Target, a transcriptional regulator with an XRE-family helix-turn-helix domain (possibly one domain of the protein): MYIIKPRLGAILKEKGWTQTALADKANVPQSAISRFDKNEQHKDVHLFAISRALGLTIEELFIIEEIDAEE

Starting antibody Fv: VH: QVQLVQSGAEVKKPGASVKVSCKASGYTFTNSYINWMRQAPGQGLEWMGWINANSGETTYADKFQGRVTFTLDTSISTAYMELSRLRSDDTAVYYCARQSILSNDRAFRYWGQGTLVTVSS VL: DVVMTQSPLSLPVTLGQPASISCRSSQSVVSKSGFTYLHWYLQKPGQSPQLLIYLVSWRHSGVPDRFSGSGSGTDFTLKISRVEAEDVGVYYCMQNLEGRATFGQGTKLEIK

Predicted structure:
Amino acid sequence: MYIIKPRLGAILKEKGWTQTALADKANVPQSAISRFDKNEQHKDVHLFAISRALGLTIEELFIIEEIDAEE
Amino acid sequence: QVQLVQSGAEVKKPGASVKVSCKASGYTFTNSYINWMRQAPGQGLEWMGWINANSGETTYADKFQGRVTFTLDTSISTAYMELSRLRSDDTAVYYCARQSILSNDRAFRYWGQGTLVTVSS
Amino acid sequence: DVVMTQSPLSLPVTLGQPASISCRSSQSVVSKSGFTYLHWYLQKPGQSPQLLIYLVSWRHSGVPDRFSGSGSGTDFTLKISRVEAEDVGVYYCMQNLEGRATFGQGTKLEIK
């Protein structure tokens, strides 16, 4: 079982990027970027475009926590 | 729940070897790195290396390269640390700790209870 | 290796008062992806270390909210807003940026 926490805002802060710069490079609406950390659902095309624009894997857009429930 | 249970305390002479076991329960053994640390009396924690319980890949801290070997027995969910050519400054409590491969935070969430190894002439 | 330096090494505190522990790394512990692999552990007397804070500021499950972590780059701080008797022990910071962990020297917190 997993807890998944979006972290796009933290990535942008650390890299010194604006939301607008990412939106331009990824060719993704800025609204998708501004709401990324609030949303529990994301479009596949946005995940791929954002991660490629940042030079990251899709998983690196999230904090991933394994929960010790069952296998 | 998640548990790491280590083998009991050992007393060794200089030049000998010791093999410490770390038995895991409460999670899928192959979904983790097992990290090994030691703590000499009154001293801080020192990282010795890890073994990937899925692949068997190992990494050793430079200080221990050539003296330490990490192994697995996945059939009993157990990791082993063997330290050879012991000397008195190897006297320490040895710990295993789990780092989940499935988590991306690289934290050591669960620790064994520790194994005291005393090396005396 | 990345050297982690803690201060103070000994921290006597009056019950109910705040405490603060500093940790400095010899180089950045921030990955290219913006993860800061800096964690805090507490080793209570006679016990194994236990995780308190991961990724600078996230509390591990069951850790009271009087514990908080902060910092960036090379400078990190663990704070306890009101020290309780159960908080006694040795606090370690640890970095794991390159999969080769290193620990600070430890800070021994005692009730005076």

The site ran from a helical patch around Glu14, Lys15 and Glu60, past Lys5 and Arg7, along the Phe62 to Ile67 strand and into an acidic tail beginning at Asp68. Antibody residues are marked HC (heavy chain) or LC (light chain), and unmarked residues are the target's. Numbering is sequential along each chain. All structures and binding changes came from a structure prediction model's assessment of each variant, and none was measured. Each variant was built from and compared with the parent sequence, the best design at that point.

The first variant combined HC R98G, HC S103P and LC L55I. HC Arg98 had formed salt bridges with Glu66 and Asp68, HC Ser103 had hydrogen-bonded to the Glu66 backbone, and LC Leu55 had rested against Ile63. The combination was predicted to be damaging and was dropped. The antibody could not be placed reliably, so the new contacts and the responsible edit remained unknown.

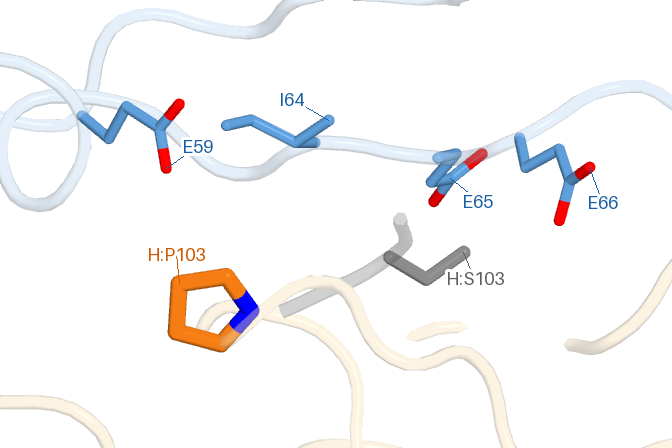
HC S103P laid onto the earlier design's pose, with the old side chain gray, the new one orange, and target Glu59, Ile64, Glu65 and Glu66 blue. Each close-up shows one of several predicted models, with close polar atoms joined by dashes; the discussion ignores those that don't recur across predictions.

LC V30L lengthened a CDR-L1 side chain that touched Glu14. It was predicted to be tolerated, without gain, and was not kept. Leucine made the same contact, so the extra carbon apparently added little.

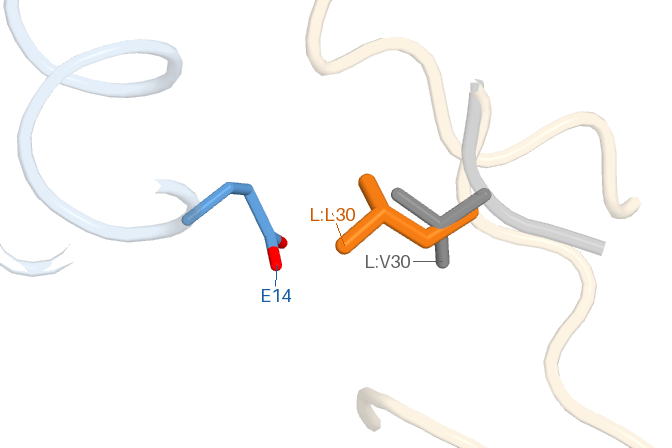
LC V30L beside target Glu14.

In CDR-H3, HC L102K replaced a leucine lying against Tyr2 and Glu66. This variant outperformed the start in silico and became the parent sequence. Lysine touched the same residues without forming a salt bridge, so the contacts did not explain the gain.

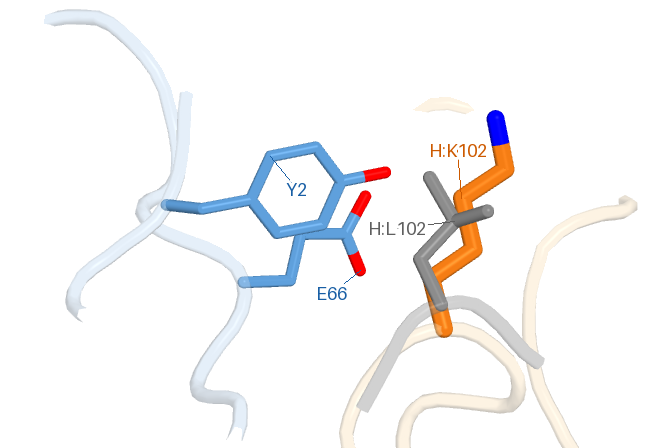
HC L102K with target Tyr2 and Glu66.

HC S32R, HC D105S and LC G34L came together. Neither HC residue had held a steady contact, while the backbone of LC Gly34 had hydrogen-bonded to Arg7. The set was predicted to be strongly advantageous, and all three edits were carried forward.

HC Arg32 formed salt bridges with Glu66 and Asp68, HC Ser105 hydrogen-bonded to Glu65, and LC Leu34 kept the backbone bond while reaching Glu14 and Lys15. LC Ser33 gained a hydrogen bond to Glu60, although HC Arg98 lost its bridge to Glu66 and LC Tyr54 its bond to Glu65. Adding a positive charge and removing a negative one probably suited the acidic strand, and leucine could cover the aliphatic parts of the helix side chains. No edit could be credited alone.

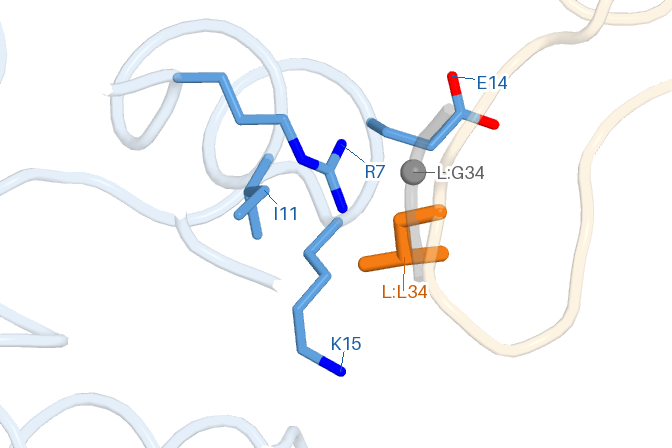
LC G34L among target Arg7, Ile11, Glu14 and Lys15.

HC G26K altered a CDR-H1 glycine that only grazed Glu70 and Glu71. It was predicted to be advantageous and joined the parent sequence. The lysine found no stable partner, but HC Thr28 and HC Tyr110 gained contacts with Asp68 as HC Tyr27 lost its own. The benefit may have been indirect, through loop shape or long-range attraction to the acidic tail.

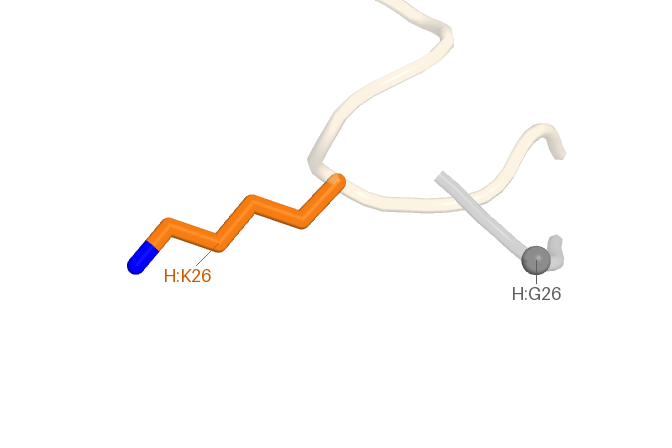
HC G26K, with the old binder laid onto the new pose and no target residue near enough to draw.

HC S100N, HC N104L and HC Y110R all fell in CDR-H3. HC Ser100 had hydrogen-bonded to Glu66, and HC Tyr110 to the Asp68 backbone. HC Asn104 had bonded to the backbone of Phe62 and Ile64 while lying against Ile63 and Ile64. The variant underperformed badly in silico and was discarded. HC Leu104 kept only the backbone-to-backbone bond with Ile64, HC Asn100 bonded to the Glu66 backbone, and HC Arg110 scarcely reached Glu71. Leucine cannot replace an amide's hydrogen bonds, which may have mattered, but salt bridges from HC Arg32 to Glu66 and HC Arg98 to Asp68 also disappeared.

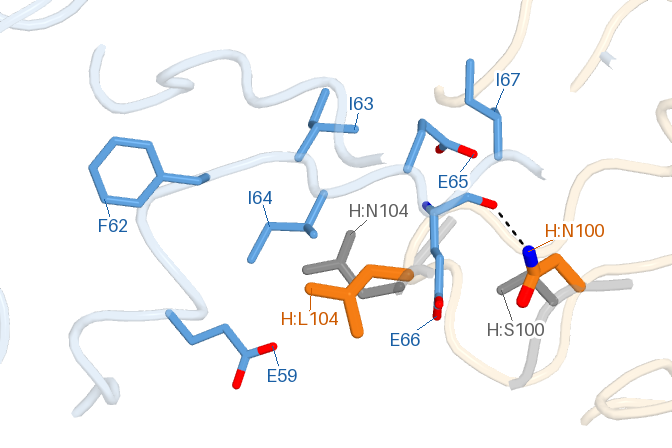
HC N104L and HC S100N along target Phe62 to Ile67, with Glu59.

Another variant joined HC R98H, HC S105F and LC F35N. HC Arg98 had paired with Asp68, HC Ser105 had bonded to Glu65, and LC Phe35 had packed against Arg7 and Glu60. These edits were predicted to be damaging and were set aside. HC His98 had no lasting contact, HC Phe105 merely leaned on Glu65, and LC Asn35 hydrogen-bonded to Arg7 but left Glu60. Each position gave up an interaction with an acidic residue, so any could have contributed.

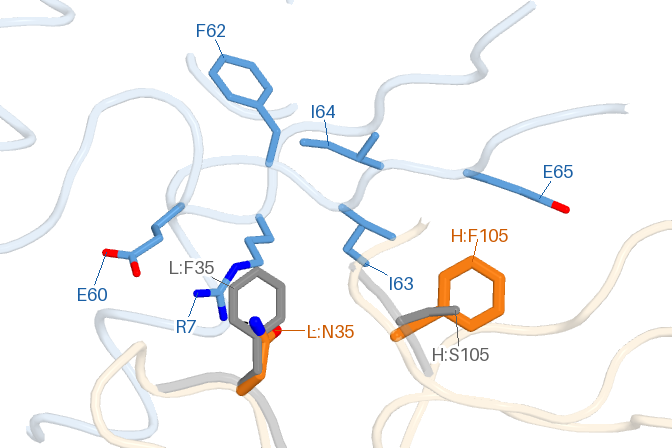
LC F35N and HC S105F with target Arg7, Glu60 and Phe62 to Glu65.

HC R32S removed the arginine bridging Glu66 and Asp68, alongside HC K102R at the Tyr2 and Glu66 contact and LC F35L at the Arg7 and Glu60 contact. In silico, the variant underperformed the parent sequence by a wide margin. HC Ser32 lost hold of the target, and LC Leu35 retained only Arg7. HC Arg102 and HC Arg98 both gained salt bridges to Glu66, which apparently could not offset those losses.

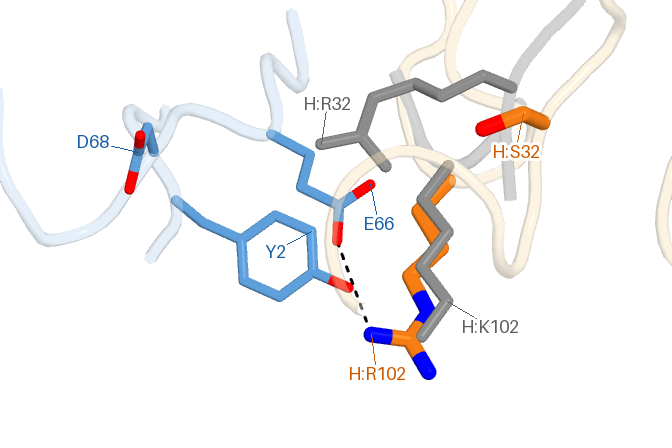
HC K102R and HC R32S near target Tyr2, Glu66 and Asp68.

HC K102Y put an aromatic ring where lysine met Tyr2 and Glu66. The edit was predicted to be tolerated but no better, so lysine stayed. Tyrosine touched only Tyr2, suggesting that neither the charge nor the Glu66 contact was essential here.

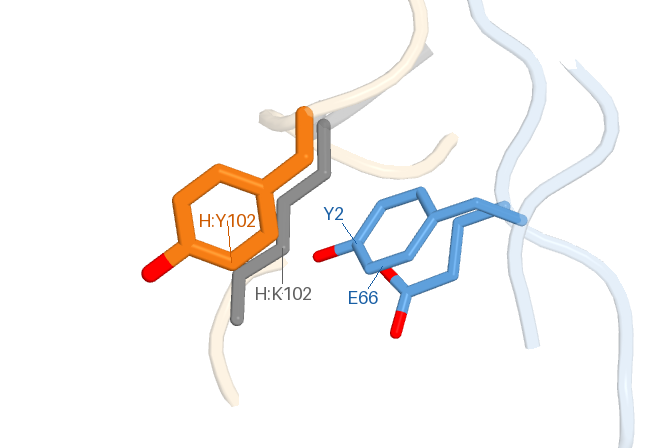
HC K102Y beside target Tyr2 and Glu66.

LC F35L was then made alone, replacing the ring against Arg7 and Glu60. It underperformed in silico and was not retained. Leucine kept Arg7 but lost Glu60, and the bond from LC Ser33 to Glu60 broke, so the ring may have supported its neighbor's contact. The setback was smaller than with HC R32S and HC K102R included, implying that one or both had added to it.

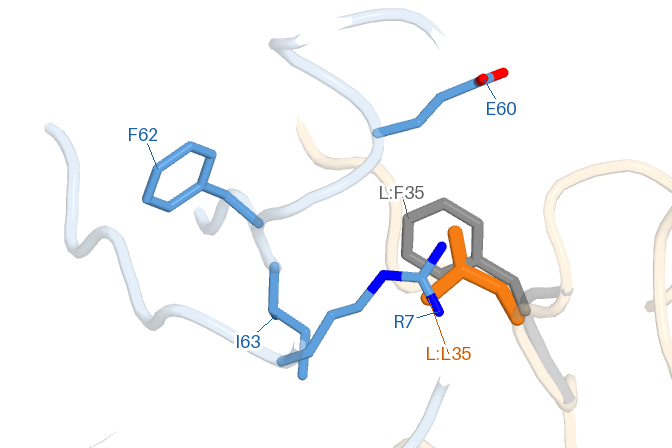
LC F35L with target Arg7, Glu60, Phe62 and Ile63.

HC Y110G removed a side chain that lay against Asp68 and bonded to its backbone. This was predicted to be tolerated, leaving the parent sequence unchanged. Glycine made no steady contact and HC Arg109 came away from Ile67, so these interactions seemed dispensable and were unlikely to explain the earlier gain from HC G26K.

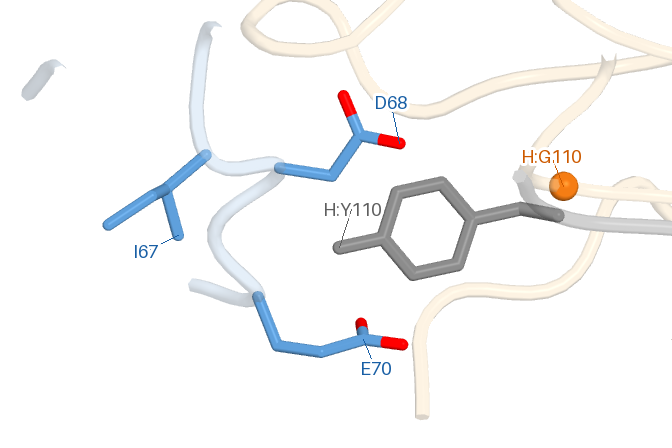
HC Y110G near target Ile67, Asp68 and Glu70.

LC F35M offered Arg7 and Glu60 a flexible hydrophobic chain in place of the ring they had touched. It was predicted to be damaging. Like leucine, methionine held only Arg7, and hydrogen bonds from LC Ser33 to Glu60 and LC Tyr54 to Lys5 were lost. Hydrophobicity alone appeared insufficient, and phenylalanine remained.

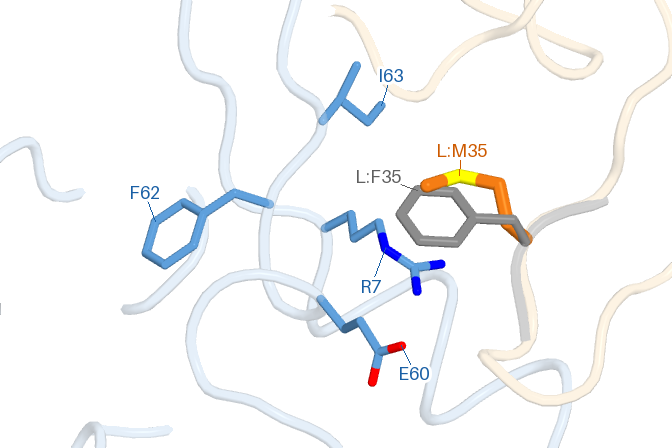
LC F35M among target Arg7, Glu60, Phe62 and Ile63.

LC F35R brought a positive charge to the same contact with Arg7 and Glu60. The variant underperformed severely in silico and was rejected. Arginine bonded to the Phe62 backbone but sat against Arg7, losing Glu60 and the same neighboring bonds as methionine. Repulsion from Arg7 probably compounded the loss of the ring.

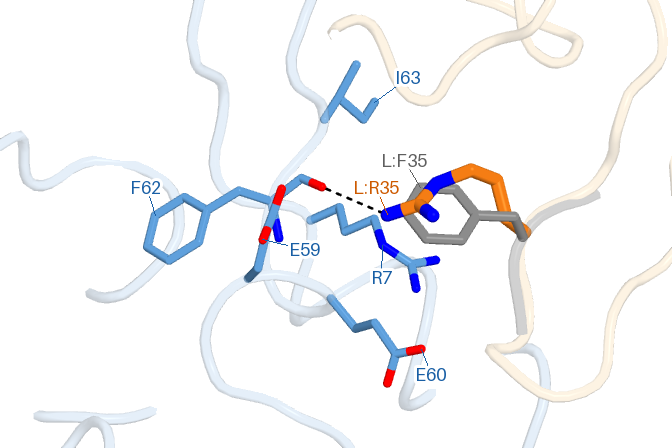
LC F35R with target Arg7, Glu59, Glu60, Phe62 and Ile63.

In CDR-L2, LC W58Y shrank an aromatic residue covering Lys5 and Ile63. It was predicted to be tolerated but was not adopted. Tyrosine kept Ile63 alone, suggesting that packing against Lys5 contributed little.

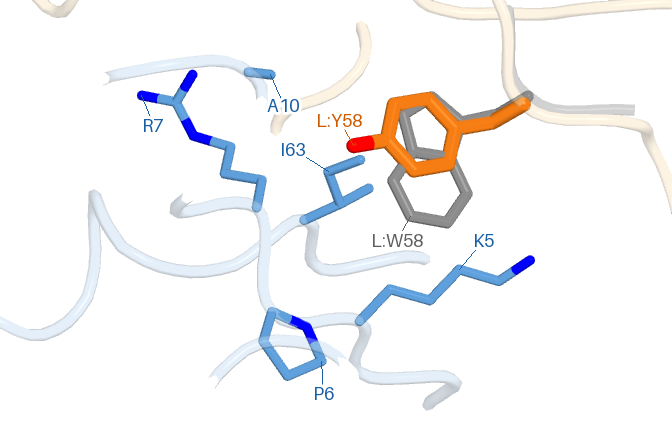
LC W58Y near target Lys5, Pro6, Arg7, Ala10 and Ile63.

HC Y27F, HC N104Y and LC Y54E were tested together. HC Tyr27 had brushed Glu71, HC Asn104 had bonded to the Phe62 and Ile64 backbone, and framework residue LC Tyr54 had bonded to Lys5 and touched Glu65. The set was predicted to be highly damaging and was dropped. HC Phe27 had no stable contact. HC Tyr104 stayed on Ile64 and bonded to Glu59, but lost the amide's bonds to the strand, while LC Glu54 placed a negative charge beside Glu65. Either change might have unsettled the interface, where HC Arg32 and HC Ser100 also lost their bonds to Glu66.

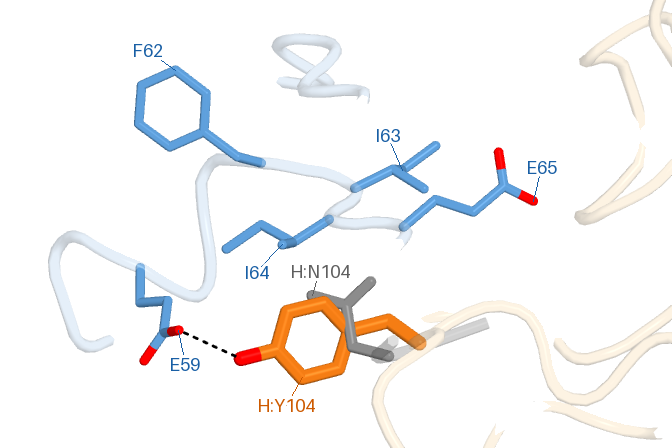
HC N104Y beside target Glu59 and Phe62 to Glu65.

HC Y27A cut back the tyrosine that skimmed Glu71. The variant ran level with the parent sequence in silico and was not kept. Alanine made no persistent contact and HC Val2 settled against Asp68, so the ring seemed unnecessary at this edge.

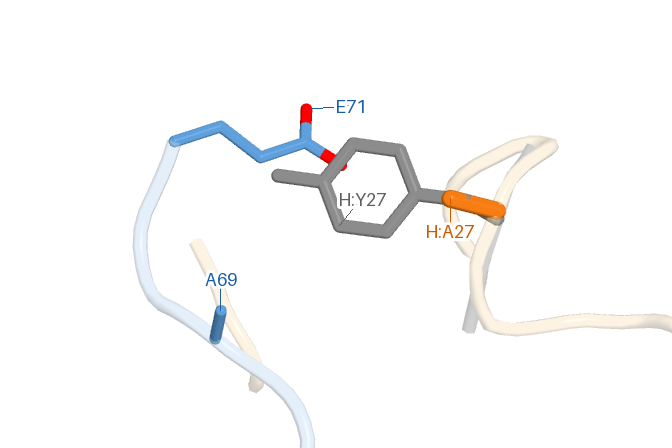
HC Y27A near target Ala69 and Glu71.

HC K102F exchanged the lysine at Tyr2 and Glu66 for a nonpolar ring. It was predicted to be tolerated, and the parent sequence stood. Phenylalanine touched only Tyr2, while HC Thr28 and HC Arg32 lost contacts with Asp68. As with tyrosine, an aromatic contact with Tyr2 apparently served as well as lysine did.

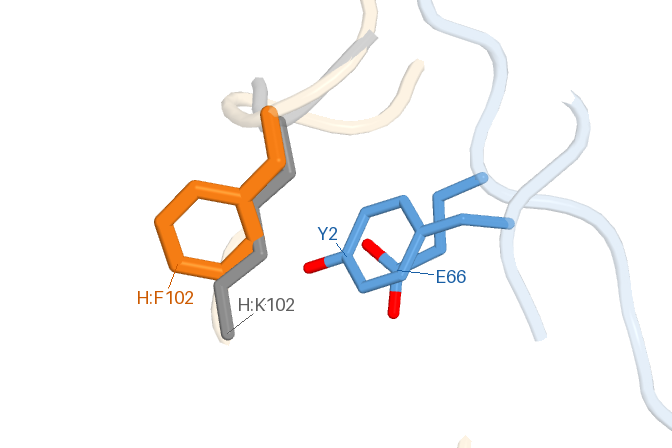
HC K102F with target Tyr2 and Glu66.

HC S103D introduced an acid where serine touched Glu65 and bonded to the Glu66 backbone. The edit was predicted to be neutral and was not carried forward. Aspartate preserved both contacts, perhaps explaining why its charge was accepted, and LC Tyr54 replaced HC Ser105 as a hydrogen-bond partner of Glu65.

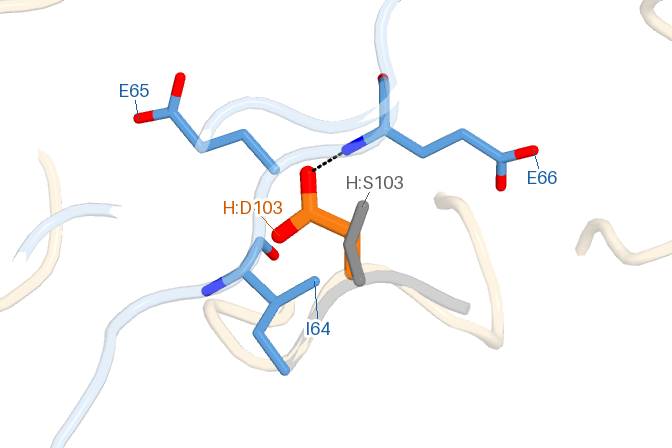
HC S103D along target Ile64, Glu65 and Glu66.

The best design carried HC G26K, HC S32R, HC L102K, HC D105S and LC G34L. It far outperformed the start in silico, and its interface was predicted with confidence.

Its sequence was: VH: QVQLVQSGAEVKKPGASVKVSCKASKYTFTNRYINWMRQAPGQGLEWMGWINANSGETTYADKFQGRVTFTLDTSISTAYMELSRLRSDDTAVYYCARQSIKSNSRAFRYWGQGTLVTVSS VL: DVVMTQSPLSLPVTLGQPASISCRSSQSVVSKSLFTYLHWYLQKPGQSPQLLIYLVSWRHSGVPDRFSGSGSGTDFTLKISRVEAEDVGVYYCMQNLEGRATFGQGTKLEIK

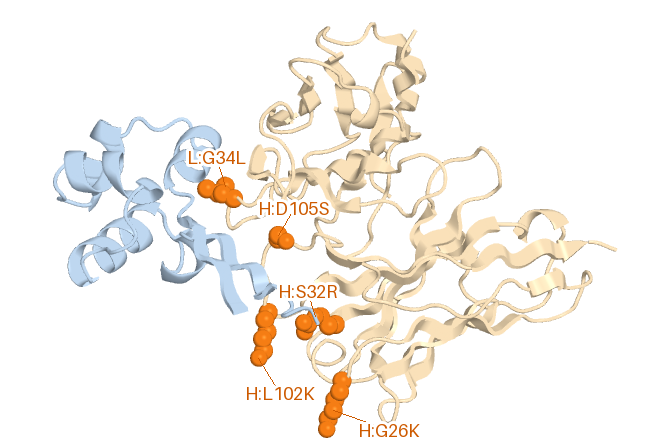
The whole final complex, with the target pale blue, the binder pale orange, and side chains that differ from the start as orange spheres.

The predictions favored a binder that met the acidic stretch from Glu65 to Asp68 with positive and small polar side chains: HC Arg32, HC Arg98, HC Arg109, HC Ser100 and HC Ser105. They also favored the amide of HC Asn104 against the strand backbone and the hydrophobic LC Leu34 against Glu14 and Lys15. These preferences rested on combined edits or modelled contacts alone. Single edits supported lysine over glycine at HC 26, lysine or an aromatic over leucine at HC 102, and, most consistently, the ring of LC Phe35 against Arg7 and Glu60. HC 27, HC 103, HC 110, LC 30 and LC 58 accepted the single replacements tried. The predictions argued against aliphatic residues and especially arginine at LC 35 and, less directly, against bulky residues at HC 104, an acid at LC 54, or removing the arginines facing Glu66 and Asp68.